Engineer: The target is a putative DnaC, with this sequence: MDQNTQNLTINNEEEYEKDGIIYCKTCNEPRTVEIPAIGIMRCHCSCQRKENEKKMIAGKIEELRKSSLIGSRFSNATFMTTEVTSKEFGLIYNRCRRYCEVADTVLSRGIGIYLYGEKGRGKTHLTACMANQLITQLHSVLFTNFSEISQAIKNTFGKQHIELGSGKTEQELMEKLAEVEFLFIDDFGTEKVSKGNEDLWLQGKVYDIINSRYVNNRPTIFTSNYSLRELVESRGVADKTVDRIMEMTEIMKLEGVSYRKLLHQSRELPF

The starting binder is a nanobody: EVQLVESGGGLVQAGGSLRLSCVASGIDLELVTIAWYRQPPGNERDWVATIKGSRIDYADSVKGRFTVSRDNAKNTLYLQMNSLEPEDTATYYCWDLLFDIWGQGTLVTVSS

Predicted structure:
Amino acid sequence: MDQNTQNLTINNEEEYEKDGIIYCKTCNEPRTVEIPAIGIMRCHCSCQRKENEKKMIAGKIEELRKSSLIGSRFSNATFMTTEVTSKEFGLIYNRCRRYCEVADTVLSRGIGIYLYGEKGRGKTHLTACMANQLITQLHSVLFTNFSEISQAIKNTFGKQHIELGSGKTEQELMEKLAEVEFLFIDDFGTEKVSKGNEDLWLQGKVYDIINSRYVNNRPTIFTSNYSLRELVESRGVADKTVDRIMEMTEIMKLEGVSYRKLLHQSRELPF
Amino acid sequence: EVQLVESGGGLVQAGGSLRLSCVASGIDLELVTIAWYRQPPGNERDWVATIKGSRIDYADSVKGRFTVSRDNAKNTLYLQMNSLEPEDTATYYCWDLLFDIWGQGTLVTVSS
């Protein structure tokens, strides 16, 4: 018996000993090494290194999910589980999936998506699928809306905890929003902008976030019930903000027969 | 259906110029990301330039010699190639990023 291994516990289910060295039963690589002047020490075989890598990747994915703020309602949204119910939905579905397939390209060029269409067409579901997929690809994601961003900024004045952060300064929050790899802004344009001082202040913050991401080639993915024209004409979004969105996004309209129309047709009684 | 159709290739002497066209149907070129690629004989496709909105990025090998432009009314993308070199000999393709659709290509031959 080699005295240099007496301080090492062997796992007989997975390991064997030969000539004072402990080996993996699966790959037959050493799990101990002799270091001159020190003695026998544990080391990792290929199986253990692969398992440790898998654990590290899973831990990173979990960290990214927690920081993404994707709510529990959308945590299970995946492309695999999404039913493609029409040709029009299928075209948008495929482009959203392709976006994630070419994530490195769109990230390096700062290309986002502006996905618009009538309420209830599955816009948020598709962008949640994208967010979840990008997280599994080890990309940082933040999934939010400007109502939450506005509240988070206001809470920094009172030093209150906010969903987007830990009660840090406005500058730290704005930096997080500007620098995350993929920023998802859900339901853009839902809040009507008026001429009040708070609305002008919020419009300035909206532009600052979008422009900073444009300048830094950081993609931003929007969903909206409104076309870019409607944002300016009826929602009070500044022209310069819409110009930036148009420059930095691929614009996609999700069309199809209204869910309400389909529901009414299926309820017709036979005679 | 989405289609991209290149044209304007041909034979040109070194130092000359040529303008390629890419006509799109089924998509609006203003709203998408389109790239020019080229495939030299016997080689892999090389990136040439990409356009999205008003932003145009060029490969280092073509900067200053090639210019991309877009005519939104004709839904057509152009590649103006100046100061052509024999190394520019290739089949030139336009490609849509998120549809992953290629045109059929147009051959450019630059003689020395």
């Amino acid at each position: 018996m080699d005295q240099n291994t007496q301080n090492l516990t062997i796992n007989n289910e997975e390991e064997y000993e030969k000539d004072g060295i402990i080996y993996c039963k699966t790959c037959n690589e050493p799990r101990t090494v002799e270091i001159p002047a020190i003695g026998i020490m544990r080391c990792h075989c290929s199986c253990q290194r692969k398992e440790n890598e898998k654990k590290m990747i899973a831990g990173k994915i979990e960290e990214l999910r927690k920081s993404s703020l994707i709510g529990s309602r959308f945590s299970n949204a995946t492309f695999m589980t999404t039913e493609v119910t029409s040709k029009e939905f299928g075209l948008i579905y495929n482009r959203c999936r392709r976006y994630c397939e070419v994530a490195d390209t769109v990230l390096s060029r700062g290309i986002g998506i502006y996905l618009y269409g009538e309420k209830g067409r599955g816009k948020t579901h598709l962008t949640a699928c994208m967010a979840n997929q990008l997280i599994t690809q080890l990309h940082s994601v933040l999934f939010t809306n400007f109502s939450e961003i506005s509240q988070a900024i206001k809470n920094t004045f009172g030093k209150q905890h906010i969903e987007l952060g830990s009660g840090k300064t406005e500058q730290e929050l704005m930096e997080k929003l500007a620098e995350v790899e993929f920023l998802f802004i859900d339901d853009f344009g839902t809040e009507k902008v008026s001429k009040g001082n708070e609305d002008l202040w919020l419009q300035g913050k909206v532009y600052d976030i979008i422009n900073s991401r444009y300048v830094n080639n950081r993609p931003t993915i929007f969903t909206s019930n409104y076309s870019l024209r409607e944002l300016v004409e009826s929602r009070g979004v500044a022209d310069k903000t819409v110009d930036r969105i148009m420059e930095m996004t691929e614009i996609m309209k999700l069309e199809g027969v209204s869910y309400r129309k389909l529901l009414h047709q299926s309820r017709e009684l036979p005679f | 259906e989405v289609q991209l159709v290149e044209s304007g290739g041909g034979l040109v002497q070194a130092g000359g110029s040529l303008r390629l066209s890419c006509v799109a149907s089924g998509i609006d070129l203003e709203l998408v990301t389109i790239a020019w690629y080229r495939q030299p004989p016997g080689n892999e496709r090389d990136w040439v330039a990409t356009i999205k909105g008003s932003r145009i990025d060029y490969a280092d090998s073509v900067k200053g010699r090639f210019t991309v432009s877009r005519d939104n009314a004709k839904n057509t993308l152009y590649l103006q190639m100046n100061s052509l070199e024999p190394e520019d000999t290739a089949t030139y393709y336009c490609w849509d990023l998120l549809f992953d659709i290629w045109g059929q290509g147009t051959l450019v031959t630059v003689s020395s």

Where does it sit?

Analyst: Against the target's helical stretch around R95 to R109, the neighbouring I111 and N217, and the helix and strand running from M246 to M252. Numbering is sequential along each chain, with no antibody scheme. All structures and binding effects here come from computation, not measurement.

Engineer: In the first round, what does T50S do to affinity? The binder's CDR2 T50 hydrogen-bonds to the target's R109 and packs against it.

Analyst: It sharply reduces predicted affinity. Serine keeps the hydrogen bond but loses the packing, so threonine's methyl group may provide useful support.

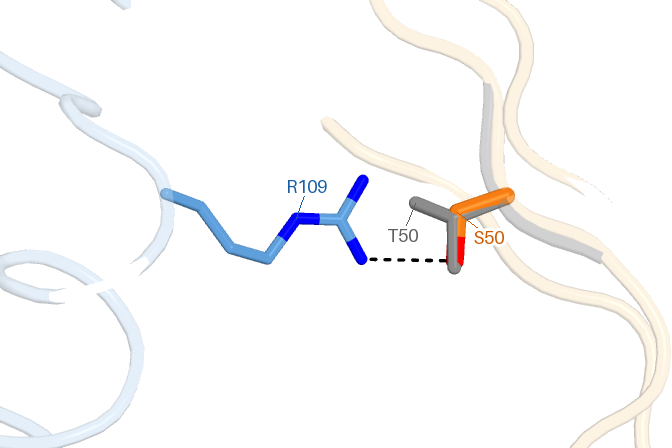
T50S beside target R109, with the old binder laid onto the new pose, the old side chain gray, the new one orange and target residues blue. These views use one predicted model apiece and draw its polar contacts as dashes; the discussion ignores those that don't recur across predictions.

Engineer: CDR3's L97 makes a backbone hydrogen bond to target R98. Is the binder worse after L97Y?

Analyst: Yes, it is predicted to bind far worse. No reliable pose emerges, so crowding by the larger ring is only a guess.

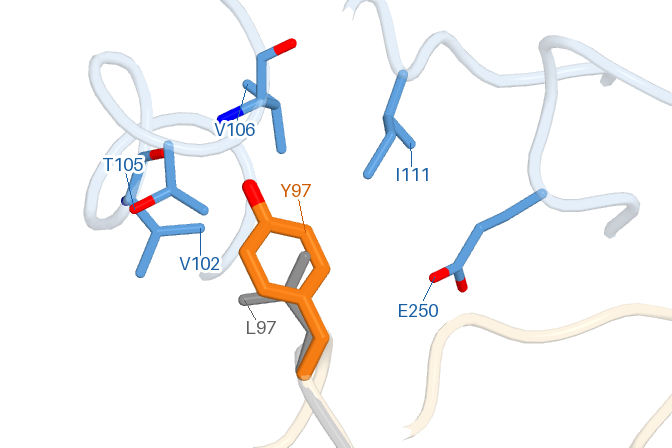
L97Y laid onto the earlier pose, near target V102, T105, V106, I111 and E250.

Engineer: D28, in CDR1, has no steady target contact. How does the D28E variant compare?

Analyst: It is modelled to bind more tightly and becomes the working design. Glutamate makes no lasting contact either, so the contacts don't explain the gain.

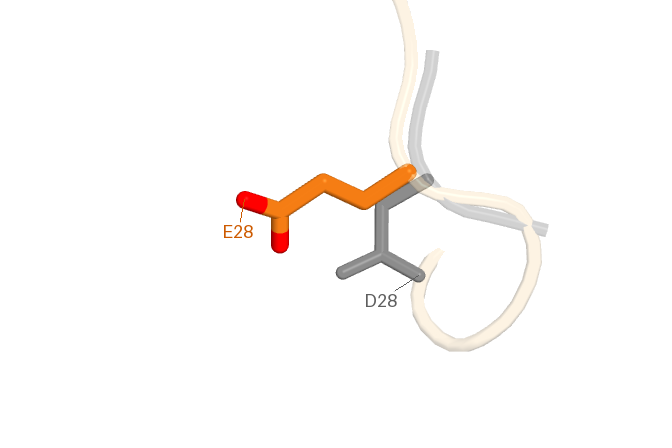
D28E, with no target residue close enough to draw.

Engineer: CDR2's K52 hydrogen-bonds to the backbone of target M246 and T249, and rests on T249 and E250. Is K52F tighter, looser or the same?

Analyst: Tighter, by prediction, and it joins the working design. The ring packs against target I111, M248 and T249. Covering this largely nonpolar patch seems worth more than lysine's hydrogen bonds.

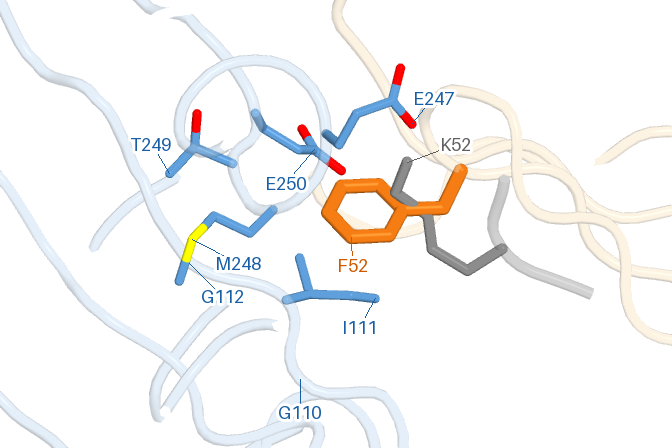
K52F among target I111, E247, M248, T249 and E250.

Engineer: What happens if F52Y adds a hydroxyl to that ring?

Analyst: Predicted binding goes down, so phenylalanine stays. Tyrosine hydrogen-bonds to the backbone of target R109 and still touches I111, but leaves M248 and T249. Accommodating the hydroxyl may draw the ring off the patch.

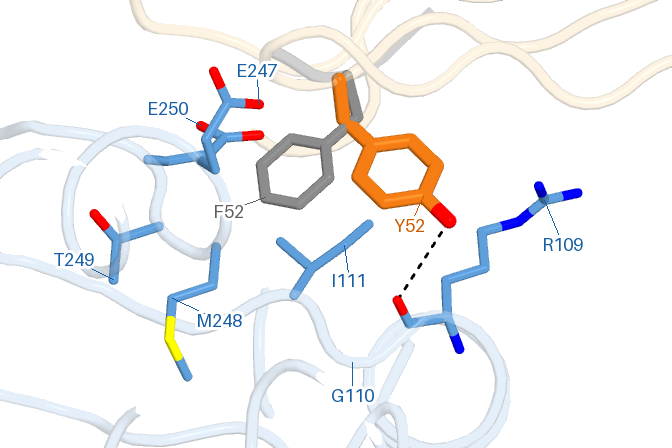
F52Y near target R109, I111, M248 and T249.

Engineer: D57, in CDR2, forms a salt bridge with target R109. What does D57S do to affinity?

Analyst: It leaves predicted affinity about where it is, and isn't kept. Serine hydrogen-bonds to R109, while the binder's R55 loses its bond to that residue's backbone. A neutral polar partner appears sufficient here.

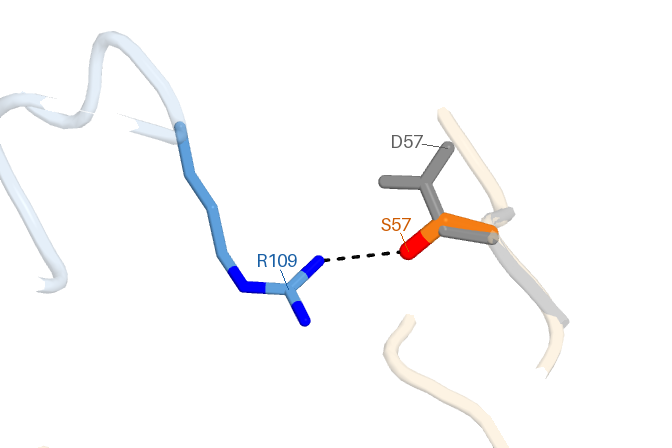
D57S beside target R109.

Engineer: In the working design, CDR2's R55 hydrogen-bonds to the target's R109 backbone and N217. Is the binder worse after R55P?

Analyst: Yes, far worse in the prediction. Proline loses both bonds and only grazes target Y214. The binder's S54 also loses its backbone bond to target E247, and its L98 comes off target R95, so proline may distort the loop as well.

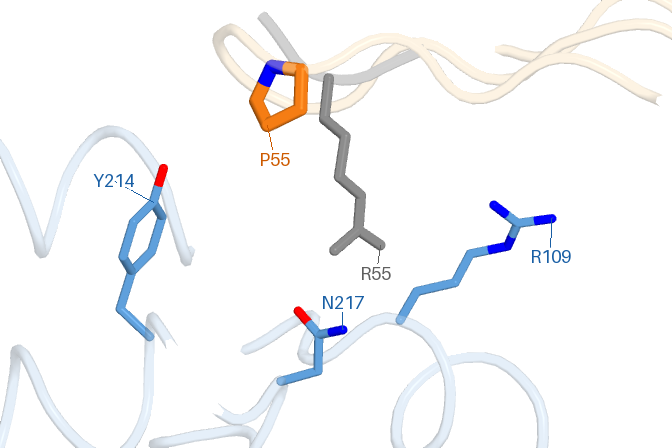
R55P with target R109, Y214 and N217.

Engineer: Back to F52, lying on target I111, M248 and T249. How does the F52S variant bind?

Analyst: Much more weakly than the working design, as modelled. Serine just brushes target I111 and E247, and the binder's L98 loses its packing on target R95. Serine is probably too small to cover the patch.

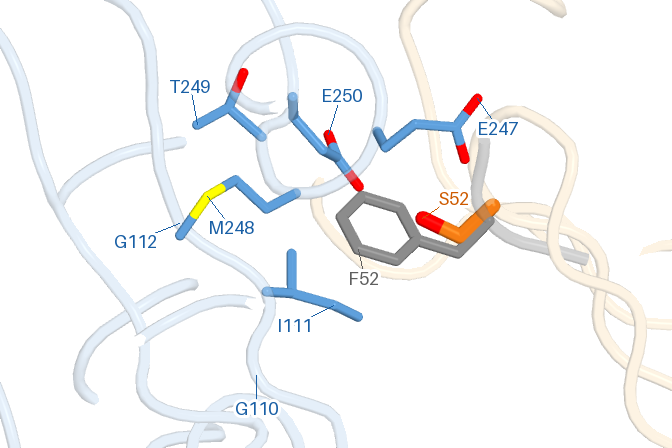
F52S among target I111, E247, M248 and T249.

Engineer: What is the verdict on R55V, again replacing the arginine that reaches target R109 and N217?

Analyst: Looser, by prediction. Valine holds no steady contact with the target. It cannot make arginine's side-chain hydrogen bonds, which suggests proline's rigidity is not the whole problem at this position.

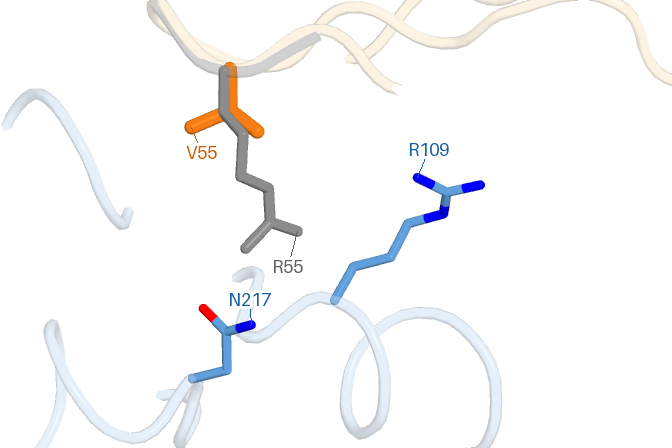
R55V with target R109 and N217.

Engineer: CDR3's D100 packs on target R98 and forms a salt bridge with it. What happens with D100E?

Analyst: Binding is expected to drop. Both contacts survive, but the longer side chain brings its charge near target E101, which likely repels it. Other contacts shift too: the binder's D96 pairs with target R95 but nears E250's like charge, and binder S54 and F99 each lose a contact.

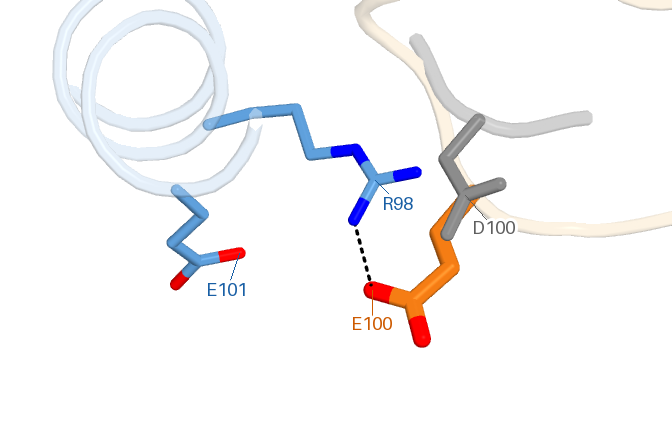
D100E with target R98 and E101.

Engineer: What does R55L do, with leucine replacing the binder's link to target R109 and N217?

Analyst: It greatly reduces predicted affinity. There is no dependable pose to read contacts from, but the result fits a need for a long, polar side chain here.

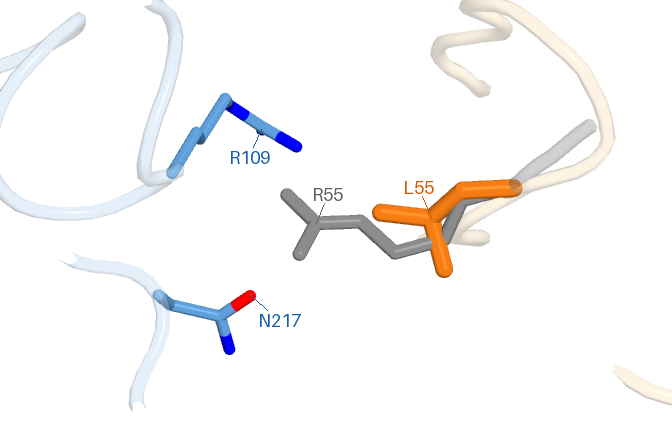
R55L laid onto the earlier pose, with target R109 and N217.

Engineer: Is the binder worse after D100L, which takes away the charge facing target R98?

Analyst: Yes, it is computed to bind far worse. Leucine still packs on R98 but cannot form the salt bridge. The binder's D57 bridge to target R109 and S54 backbone bond to E247 also go, despite a new bridge from binder D96 to target R95. Packing alone apparently isn't enough, and aspartate stays.

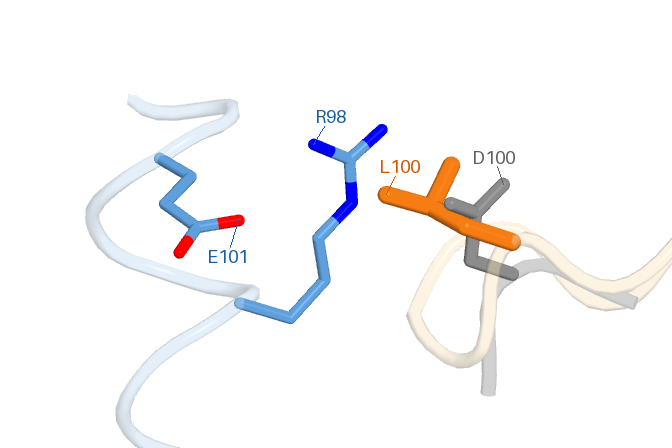
D100L with target R98 and E101.

Engineer: F99, in CDR3, rests on target R95. How does the F99A variant compare?

Analyst: It is predicted to bind about as well as the working design, and isn't adopted. Alanine hardly reaches R95, and the binder's T50 comes off target R109. However, binder D96 pairs with R95, and V32 and F52 pack on target E250, which may compensate.

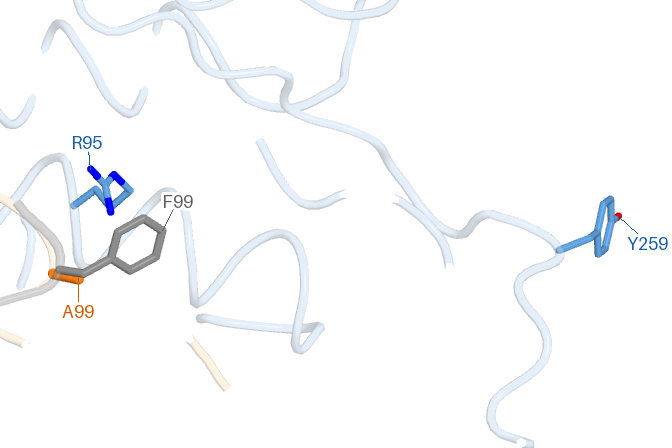
F99A near target R95 and Y259.

Engineer: CDR2's G53 makes only glancing contact with target E247. Is G53A tighter, looser or the same?

Analyst: Tighter in the model, so it enters the working design. Alanine packs against E247, although the binder's T33 loses its packing on target I111. The methyl probably fills a small gap, and may also steady the loop.

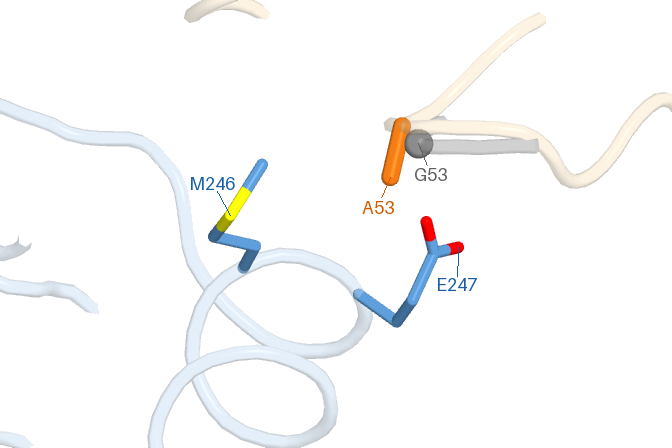
G53A beside target M246 and E247.

Engineer: The binder's T50 now only packs against target R109. What happens with T50D?

Analyst: Predicted binding stays roughly level, and threonine is retained. Aspartate forms a salt bridge with R109. That attraction plausibly makes up for the lost packing, where serine's hydrogen bond does not.

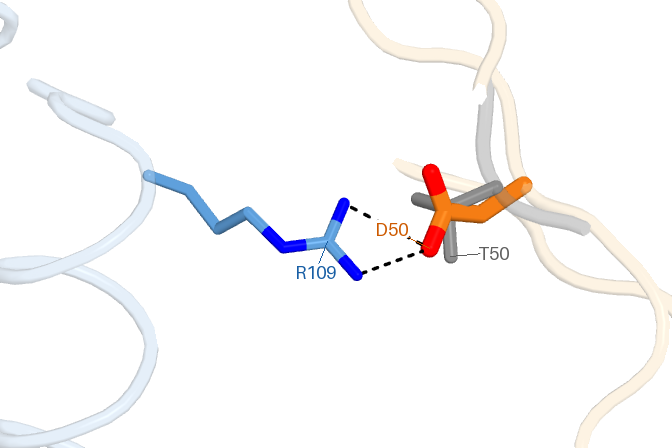
T50D beside target R109.

Engineer: CDR2's S54 hydrogen-bonds to target E247 through both backbone and side chain. What does S54N do to affinity?

Analyst: It leaves computed affinity much the same, and isn't carried forward. Asparagine makes no steady target contact, so those bonds may add little overall, perhaps because water can satisfy the same groups.

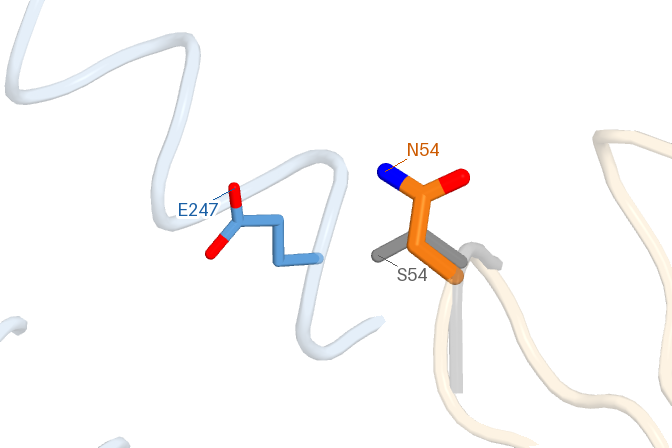
S54N beside target E247.

Engineer: Which design is best overall?

Analyst: D28E+K52F+G53A, which has a confidently modelled interface and is predicted to bind far better than the start: EVQLVESGGGLVQAGGSLRLSCVASGIELELVTIAWYRQPPGNERDWVATIFASRIDYADSVKGRFTVSRDNAKNTLYLQMNSLEPEDTATYYCWDLLFDIWGQGTLVTVSS

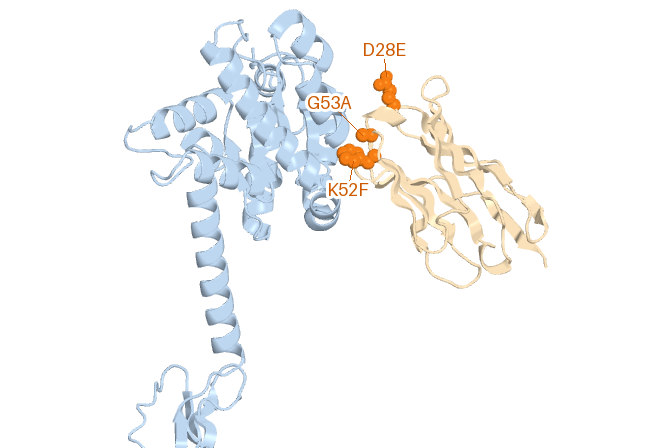
The final complex, with the target pale blue, the binder pale orange and the side chains that differ from the start as orange spheres.

Engineer: So what does this target want from a binder?

Analyst: In CDR2, the predictions favor phenylalanine at 52 over the target's I111, M248 and T249, ahead of lysine, tyrosine and especially serine. They favor alanine at 53 against target E247, and arginine at 55 reaching R109 and N217. Binder position 50 accepts threonine or aspartate beside target R109.

In CDR3, they favor leucine over tyrosine at 97, and a short acid at 100 that pairs with target R98 while staying clear of E101. In CDR1, glutamate at 28 is preferred for reasons that remain unclear. The binder's L31, T33 and L98 also hold the target, at I251, E250 and the R95 to Y99 helix, though none is varied.

Binder positions 54, 57 and 99 tolerate the one substitution tried at each. Beyond the alternatives at 52 and 97, the predictions argue against serine at 50, proline, valine or leucine at 55, and lengthening or removing the acid at 100.